Biochemist: What is the starting design, and how does it sit on its target?

Structural biologist: It is a 68-residue minibinder for a DUF4376 domain-containing protein from Azonexus sp., and the prediction cannot place it on the target with confidence. All structures and outcomes here are computed, with no experiment behind them.

Biochemist: So our first reference is that design.

Target, possibly one domain of the protein: MMEVIDVKNCIWASPAQTLINCDVLFDGFGGYIPFSASPDDPEAHGVSIYNRALDGEFGPIGLYIAPQLTAPQLVDAVNARRDLLETQGFPHAGLWFQSDERSVARINSTALAAVSALMGGQNPAFPDWIAADNTPLQVNAAGVLALQASLTAHAGALHAHARILKAAINAATSIDELSMIDIEAGWP

Starting binder: MKKLIKYLEKLLGFEITEDPLPDGDGIEIIMPDPSGERFRVYIHKEELKNADPDNFSNLHFSIYPDKR

Here is the predicted structure of the unmutated complex.
């Protein structure tokens, strides 16, 4: 019953290229409707539209265009990226060290022991601190405090960059201005 | 969801009286047509994820006759 009269404006619906969005005119409808065609469509006409579009019958299939996020959505994305990066390690002494929750807890508890030793006039060796690539770093009490300082500085830099991005997002007065803010760029 | 249903009723000219149903990686909406034909609208999760709740004009879906 539903006969396809025309198909136009084909574009990929996602970067995975699993759906083709297009405008379809069916017989008996008053105009073109926005249609999603897939190879797994439950109806033969949907699978047919997908395959014919893929073969080029309806012209080129446009590349996926990501939707522009709103300012609140961009702020949420900035916060999520900051939080993720904070757990993905930090630089110290030319190496990269882990900053997952357990690693941070161990750094902080070891730093307490290091402070106690230093307050007592001692700078004892601690067990080597293992970088993310398994390179051992020799540390004494002062070295543990330096490691903790690097963790704190990296987290601070991540939070500072997030504030800069959010200030730019909140200052934008148009969709064009929002589109120019690259929330993936500039992270320490 | 209520805004999406209102949009689809306006776009397609049918009243939607049944709740959307999950189906695979998306949702399915049944649109009973007073003329005796029924249609199913399938909205893939990627389209739902990307949808602007204040402007559905770029939302795409599959549509087919309900064979019940």
């Amino acid at each position: 019953m539903m006969e396809v009269i025309d198909v136009k404006n084909c574009i990929w619906a996602s970067p995975a290229q699993t759906l083709i969005n297009c405008d379809v005119l069916f017989d008996g409808f008053g105009g073109y409707i926005p249609f999603s065609a897939s190879p797994d469509d439950p109806e033969a006409h949907g699978v047919s539209i997908y395959n014919r579009a893929l073969d080029g019958e309806f012209g080129p299939i446009g590349l996926y265009i990501a939707p522009q996020l709103t300012a609140p959505q961009l702020v949420d994305a900035v916060n999520a990226r900051r939080d993720l990066l904070e757990t993905q390690g930090f630089p110290h002494a030319g190496l990269w060290f882990q900053s997952d929750e357990r690693s941070v807890a161990r750094i902080n508890s070891t730093a307490l022991a290091a402070v106690s030793a230093l307050m007592g006039g001692q700078n004892p060796a601690f067990p080597d601190w293992i970088a993310a690539d398994n390179t051992p770093l020799q540390v004494n009490a002062a070295g543990v405090l330096a490691l903790q300082a690097s963790l704190t500085a990296h987290a601070g830099a991540l939070h500072a960059h997030a504030r800069i991005l959010k200030a730019a997002i909140n200052a934008a007065t148009s969709i064009d201005e929002l589109s120019m803010i690259d929330i993936e760029a500039g992270w320490p | 969801m209520k805004k999406l249903i209102k949009y689809l009723e306006k776009l397609l000219g049918f009243e939607i009286t049944e709740d959307p149903l999950p189906d695979g990686d998306g949702i399915e909406i049944i649109m009973p047509d007073p003329s005796g034909e029924r249609f199913r609208v399938y909205i893939h999760k990627e389209e739902l994820k990307n949808a602007d709740p204040d402007n559905f004009s770029n939302l795409h879906f599959s549509i087919y006759p309900d064979k019940r």

What happens in round 1, with E47→L in the binder's second helix and F61→M and S62→I in its fourth strand?

Structural biologist: Predicted affinity is lower. The edits replace a charge and a hydroxyl with hydrocarbon and make an aromatic side chain flexible. Neither design has a reliable pose, so contacts cannot explain the loss.

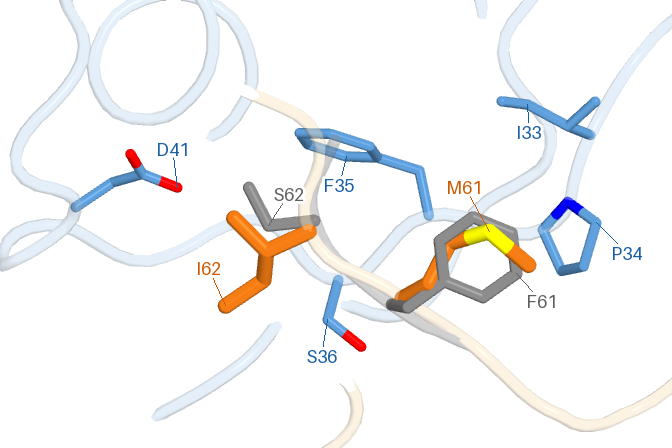
Binder edits F61→M and S62→I near target I33, P34, F35, S36 and D41, with old side chains gray, new ones orange and target residues blue. Dashes in these pictures mark polar contacts in a single prediction; a bond that most other predictions lack is treated as absent in the text.

Biochemist: Round 2 is H60→Q, in the loop before that strand.

Structural biologist: That is a predicted loss. Glutamine can still form hydrogen bonds but lacks histidine's flat ring. With the placement uncertain, I can't say what the ring might have touched.

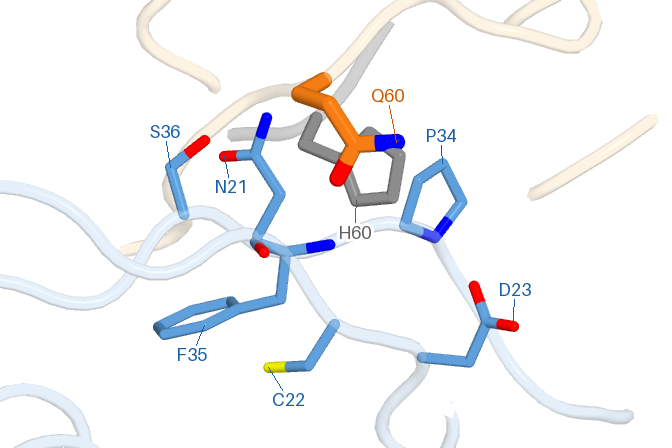
Binder edit H60→Q with target N21, C22, D23, P34, F35 and S36.

Biochemist: What about round 3, with L11→I in the first helix, E47→S and Y64→L in the fourth strand?

Structural biologist: The modelled interaction gets weaker. These edits move a branch point, remove a charge and replace an aromatic ring. The binder remains unsettled, and no single edit can be blamed.

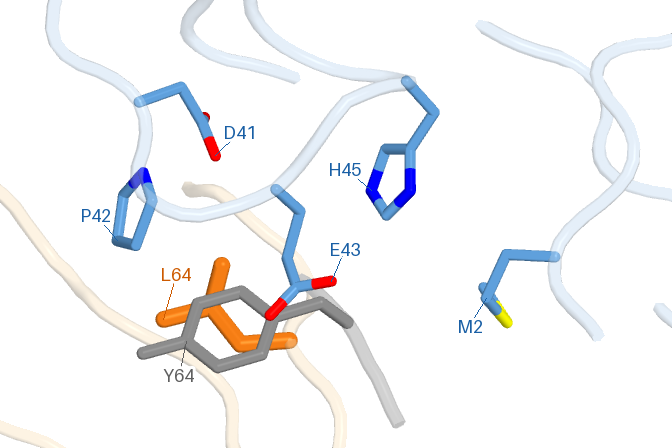
Binder edit Y64→L with target M2, D41, P42, E43 and H45.

Biochemist: Round 4 tries F61→H alone.

Structural biologist: It is predicted to destabilize the complex. The ring becomes smaller and more polar. Position 61 may prefer a hydrophobic ring, though there is no trustworthy pose to check that against.

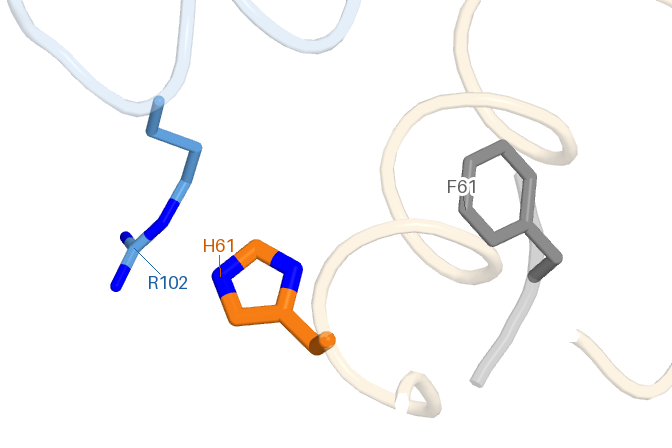
Binder edit F61→H near target R102, with the old binder overlaid on the new pose.

Biochemist: And H60→E in round 5?

Structural biologist: Predicted affinity falls, again without a dependable placement. Both neutral glutamine and acidic glutamate trail histidine, which suggests that the added charge is not the whole problem.

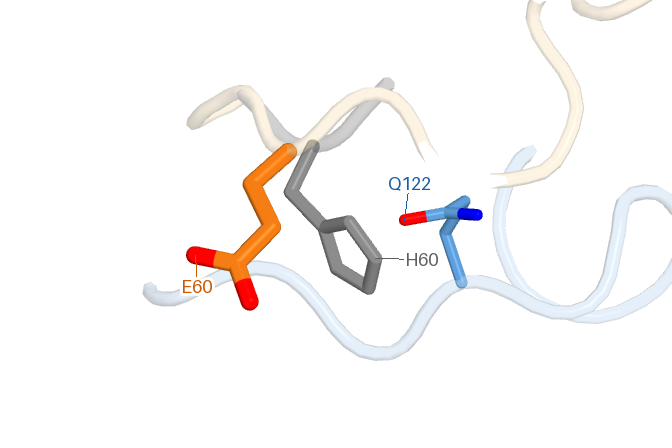
Binder edit H60→E near target Q122, with the old binder overlaid on the new pose.

Biochemist: Round 6 combines E46→S and E47→D in the second helix with L59→D in a loop.

Structural biologist: The result is a predicted loss. Serine and aspartate favor helices less than glutamate does, and L59→D puts a charge in place of a hydrophobic group. Either might matter, but no firm contacts exist to tell us.

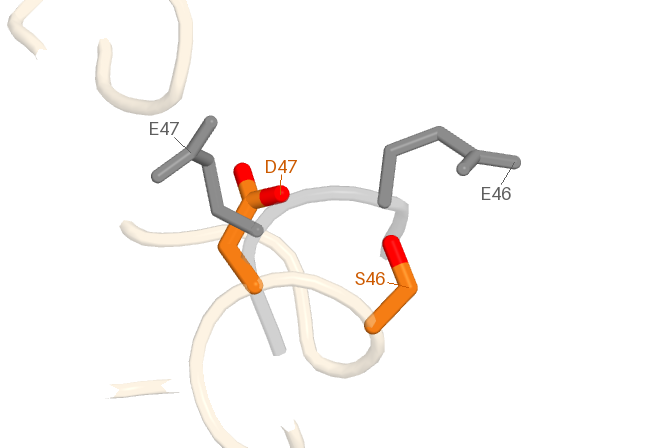
Binder edits E47→D and E46→S, with the old binder overlaid on the new pose and no target residue close enough to draw.

Biochemist: In round 7, we have S62→P with the loop edits H44→F and K67→R.

Structural biologist: Together they weaken the modelled interaction. Proline has no backbone NH and generally suits strands poorly, but it arrives with other edits and the pose is still unresolved. The starting design remains the reference.

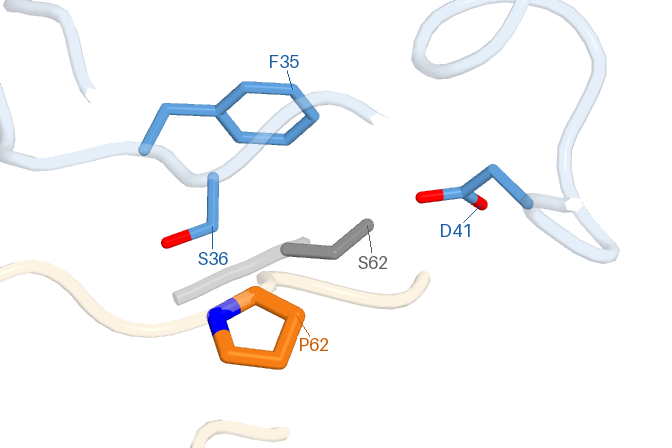
Binder edit S62→P with target F35, S36 and D41.

Biochemist: What does Y64→R do in round 8?

Structural biologist: It brings a predicted gain. The binder now takes a confident pose, in which R64 forms a salt bridge with target D41 and lies against P42 and E43. A long, positive side chain suits this acidic loop, and plausibly supplies an anchor that tyrosine could not. This becomes the reference.

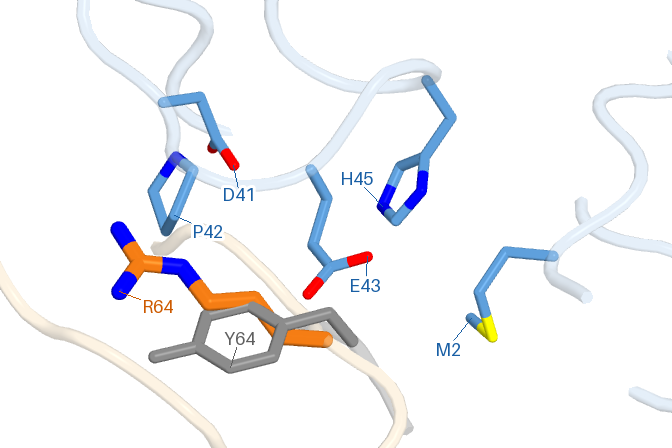
Binder edit Y64→R with target M2, D41, P42, E43 and H45.

Biochemist: Round 9 makes E46→T, R64→E and P65→S.

Structural biologist: Predicted affinity is much lower, and the pose becomes uncertain. In the reference, binder E46 rests on target L19, P65 touches target M2 and E43, and R64 pairs with D41. Glutamate at 64 would face like charges, so repulsion is a likely cause, although the other edits may contribute.

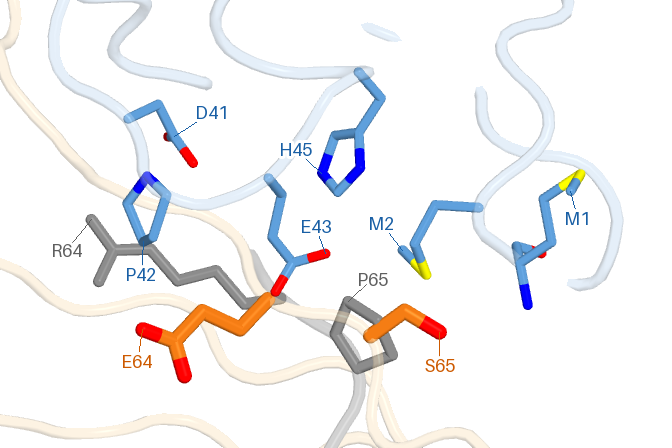
Binder edits R64→E and P65→S with target M1, M2, D41, P42, E43 and H45, the variant overlaid on the earlier pose.

Biochemist: Round 10 is E47→N by itself.

Structural biologist: Predicted affinity is essentially unchanged. Asparagine keeps glutamate's hydrogen bond to target N21 and adds one to S36, while binder E46 reaches target S14. However, binder H60 loses its packing and backbone hydrogen bond with S36. These shifts may cancel, and the reference keeps E47.

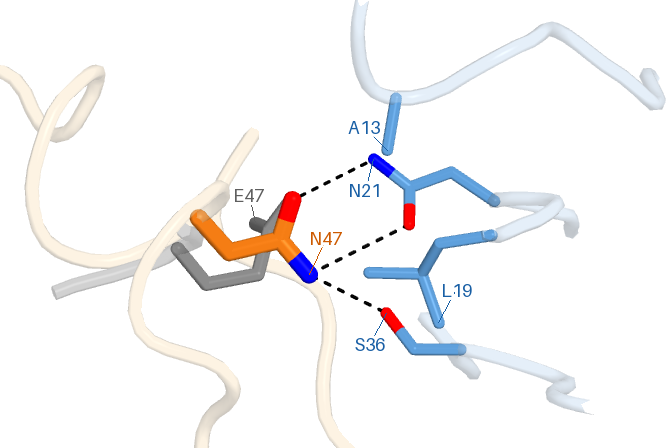
Binder edit E47→N with target A13, L19, N21 and S36.

Biochemist: How about H44→Y, S62→A and K67→H in round 11?

Structural biologist: The set is predicted to stabilize the complex. Histidine at 44 touched target L19, and the larger tyrosine also covers S36 and S38. A62 still sits against target F35, giving up serine's hydrogen bond to D41. Where K67 had no lasting contact, H67 packs against target E43 and hydrogen-bonds to it. Binder F39 and I63 lose touch with target F29. The broader coverage may outweigh those losses, but the credit is shared, and all three edits enter the reference.

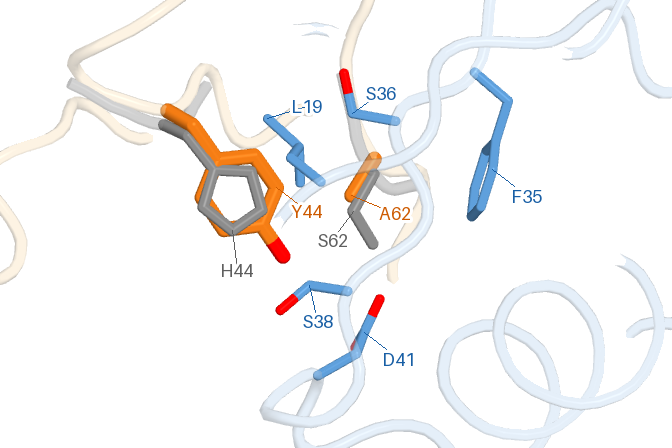
Binder edits H44→Y and S62→A with target L19, F35, S36, S38 and D41.

Biochemist: Round 12 brings E47→Y, H60→S and F61→Q.

Structural biologist: There is a large predicted loss, and the binder no longer has a clear placement. In the reference, E47 hydrogen-bonds to target N21, and H60 lies across N21, C22, P34, F35 and S36. F61 packs against target P34 and pairs its backbone with P34 and S36, as neighboring strands do. Removing both rings may undermine that pairing, consistent with the earlier losses at 60 and 61. Bulky tyrosine at 47 could also interfere.

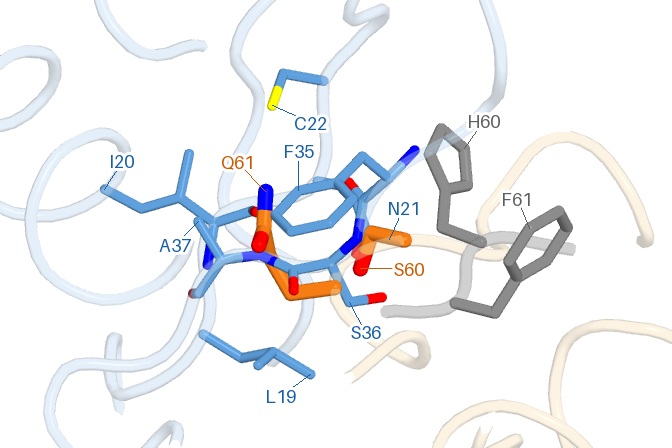
Binder edits H60→S and F61→Q with target L19, I20, N21, C22, F35, S36 and A37, the variant overlaid on the earlier pose.

Biochemist: Round 13 has K6→R in the first helix, P32→R in the second strand and F56→I in a loop.

Structural biologist: The modelled interaction gets much stronger. None of these positions touches the target consistently, before or after. Elsewhere, binder L12 gains contact with target I33, binder F14 meets target F29, and binder N50 hydrogen-bonds to target Y64. Meanwhile, binder H60 loses its backbone bond to target S36, and I63 leaves target M2 and I33. The effect looks indirect, perhaps because replacing proline lets the strand settle differently, but the contacts don't establish a cause. All three edits are carried forward.

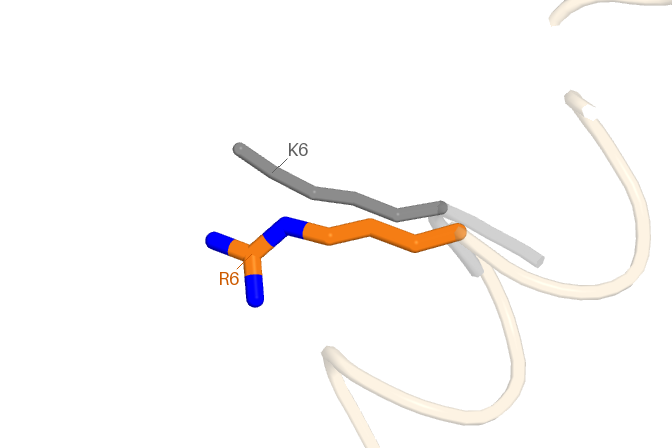
Binder edit K6→R, with no target residue close enough to draw.

Biochemist: And round 14, with R6→K, Y44→H and E47→N?

Structural biologist: Predicted affinity stays about level. Position 6 still makes no steady contact. H44 keeps target L19 but loses S36 and S38, while N47 bonds to both N21 and S36. Binder F61 gives up a backbone hydrogen bond to S36. Unless compensation hides their value, neither R6 nor Y44 seems essential. The reference stays as it is.

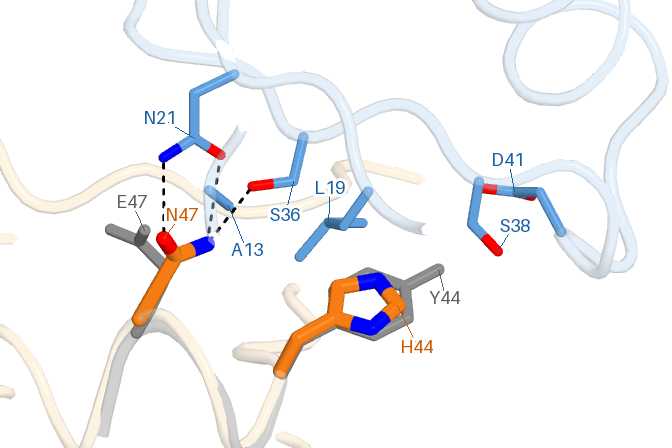
Binder edits Y44→H and E47→N with target A13, L19, N21, S36, S38 and D41.

Biochemist: Round 15 combines the loop edit D52→L with I63→W and R64→I.

Structural biologist: Predicted affinity drops sharply. D52 only grazed target T70, whereas leucine packs against P67, L69 and Q73. W63 keeps isoleucine's contacts with target F26, F29 and F35 and its backbone bond to H45, adding M2 and I33. Binder E46 and H60 gain hydrogen bonds to target T18 and S36 respectively, while F61 loses target I33. I64 still touches target P42 and E43 but cannot form the salt bridge with D41. That missing charge pair is my leading suspect, though the edit is not isolated. The extra packing does not rescue the design.

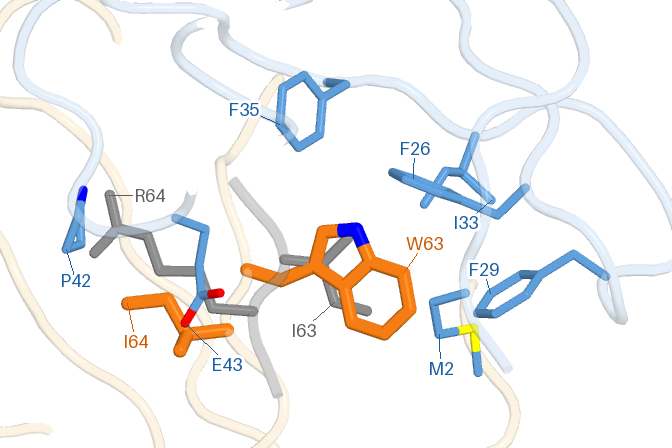
Binder edits I63→W and R64→I with target M2, F26, F29, I33, F35, P42 and E43.

Biochemist: Which design is best overall?

Structural biologist: The round 13 design, with a confident pose and a large predicted gain over the start. It carries K6→R, P32→R, H44→Y, F56→I, S62→A, Y64→R and K67→H.

Its sequence is: MKKLIRYLEKLLGFEITEDPLPDGDGIEIIMRDPSGERFRVYIYKEELKNADPDNISNLHFAIRPDHR

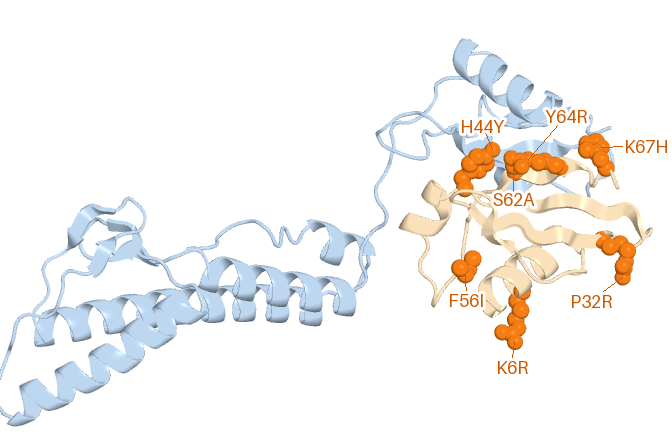
The final complex, with the target pale blue, the binder pale orange and side chains that differ from the start as orange spheres.

Biochemist: So what does this target want from a binder?

Structural biologist: The predictions favor an interface built on binder positions 60 to 67. Arginine at 64 has the clearest support, pairing with target D41, while P65 and H67 meet target E43. Histidine at 60 and phenylalanine at 61 supply rings where the binder's backbone pairs with target P34 and S36. A small residue at 62 fits against target F35, and hydrophobic I63 meets target F26, F29 and F35.

Around that core, the hydrophobic binder residues L11, L12, F14 and F39 cover target P34, I33, F29 and M2 respectively. Either tyrosine or histidine at 44 can rest on target L19, and either glutamate or asparagine at 47 can hydrogen-bond to target N21. R32 and I56 are worth keeping despite making no steady contact, since they came with a large predicted gain.

The predictions argue against replacing H60 or F61 with the residues tried, and against acidic or purely hydrophobic side chains at 64, even when other edits add packing.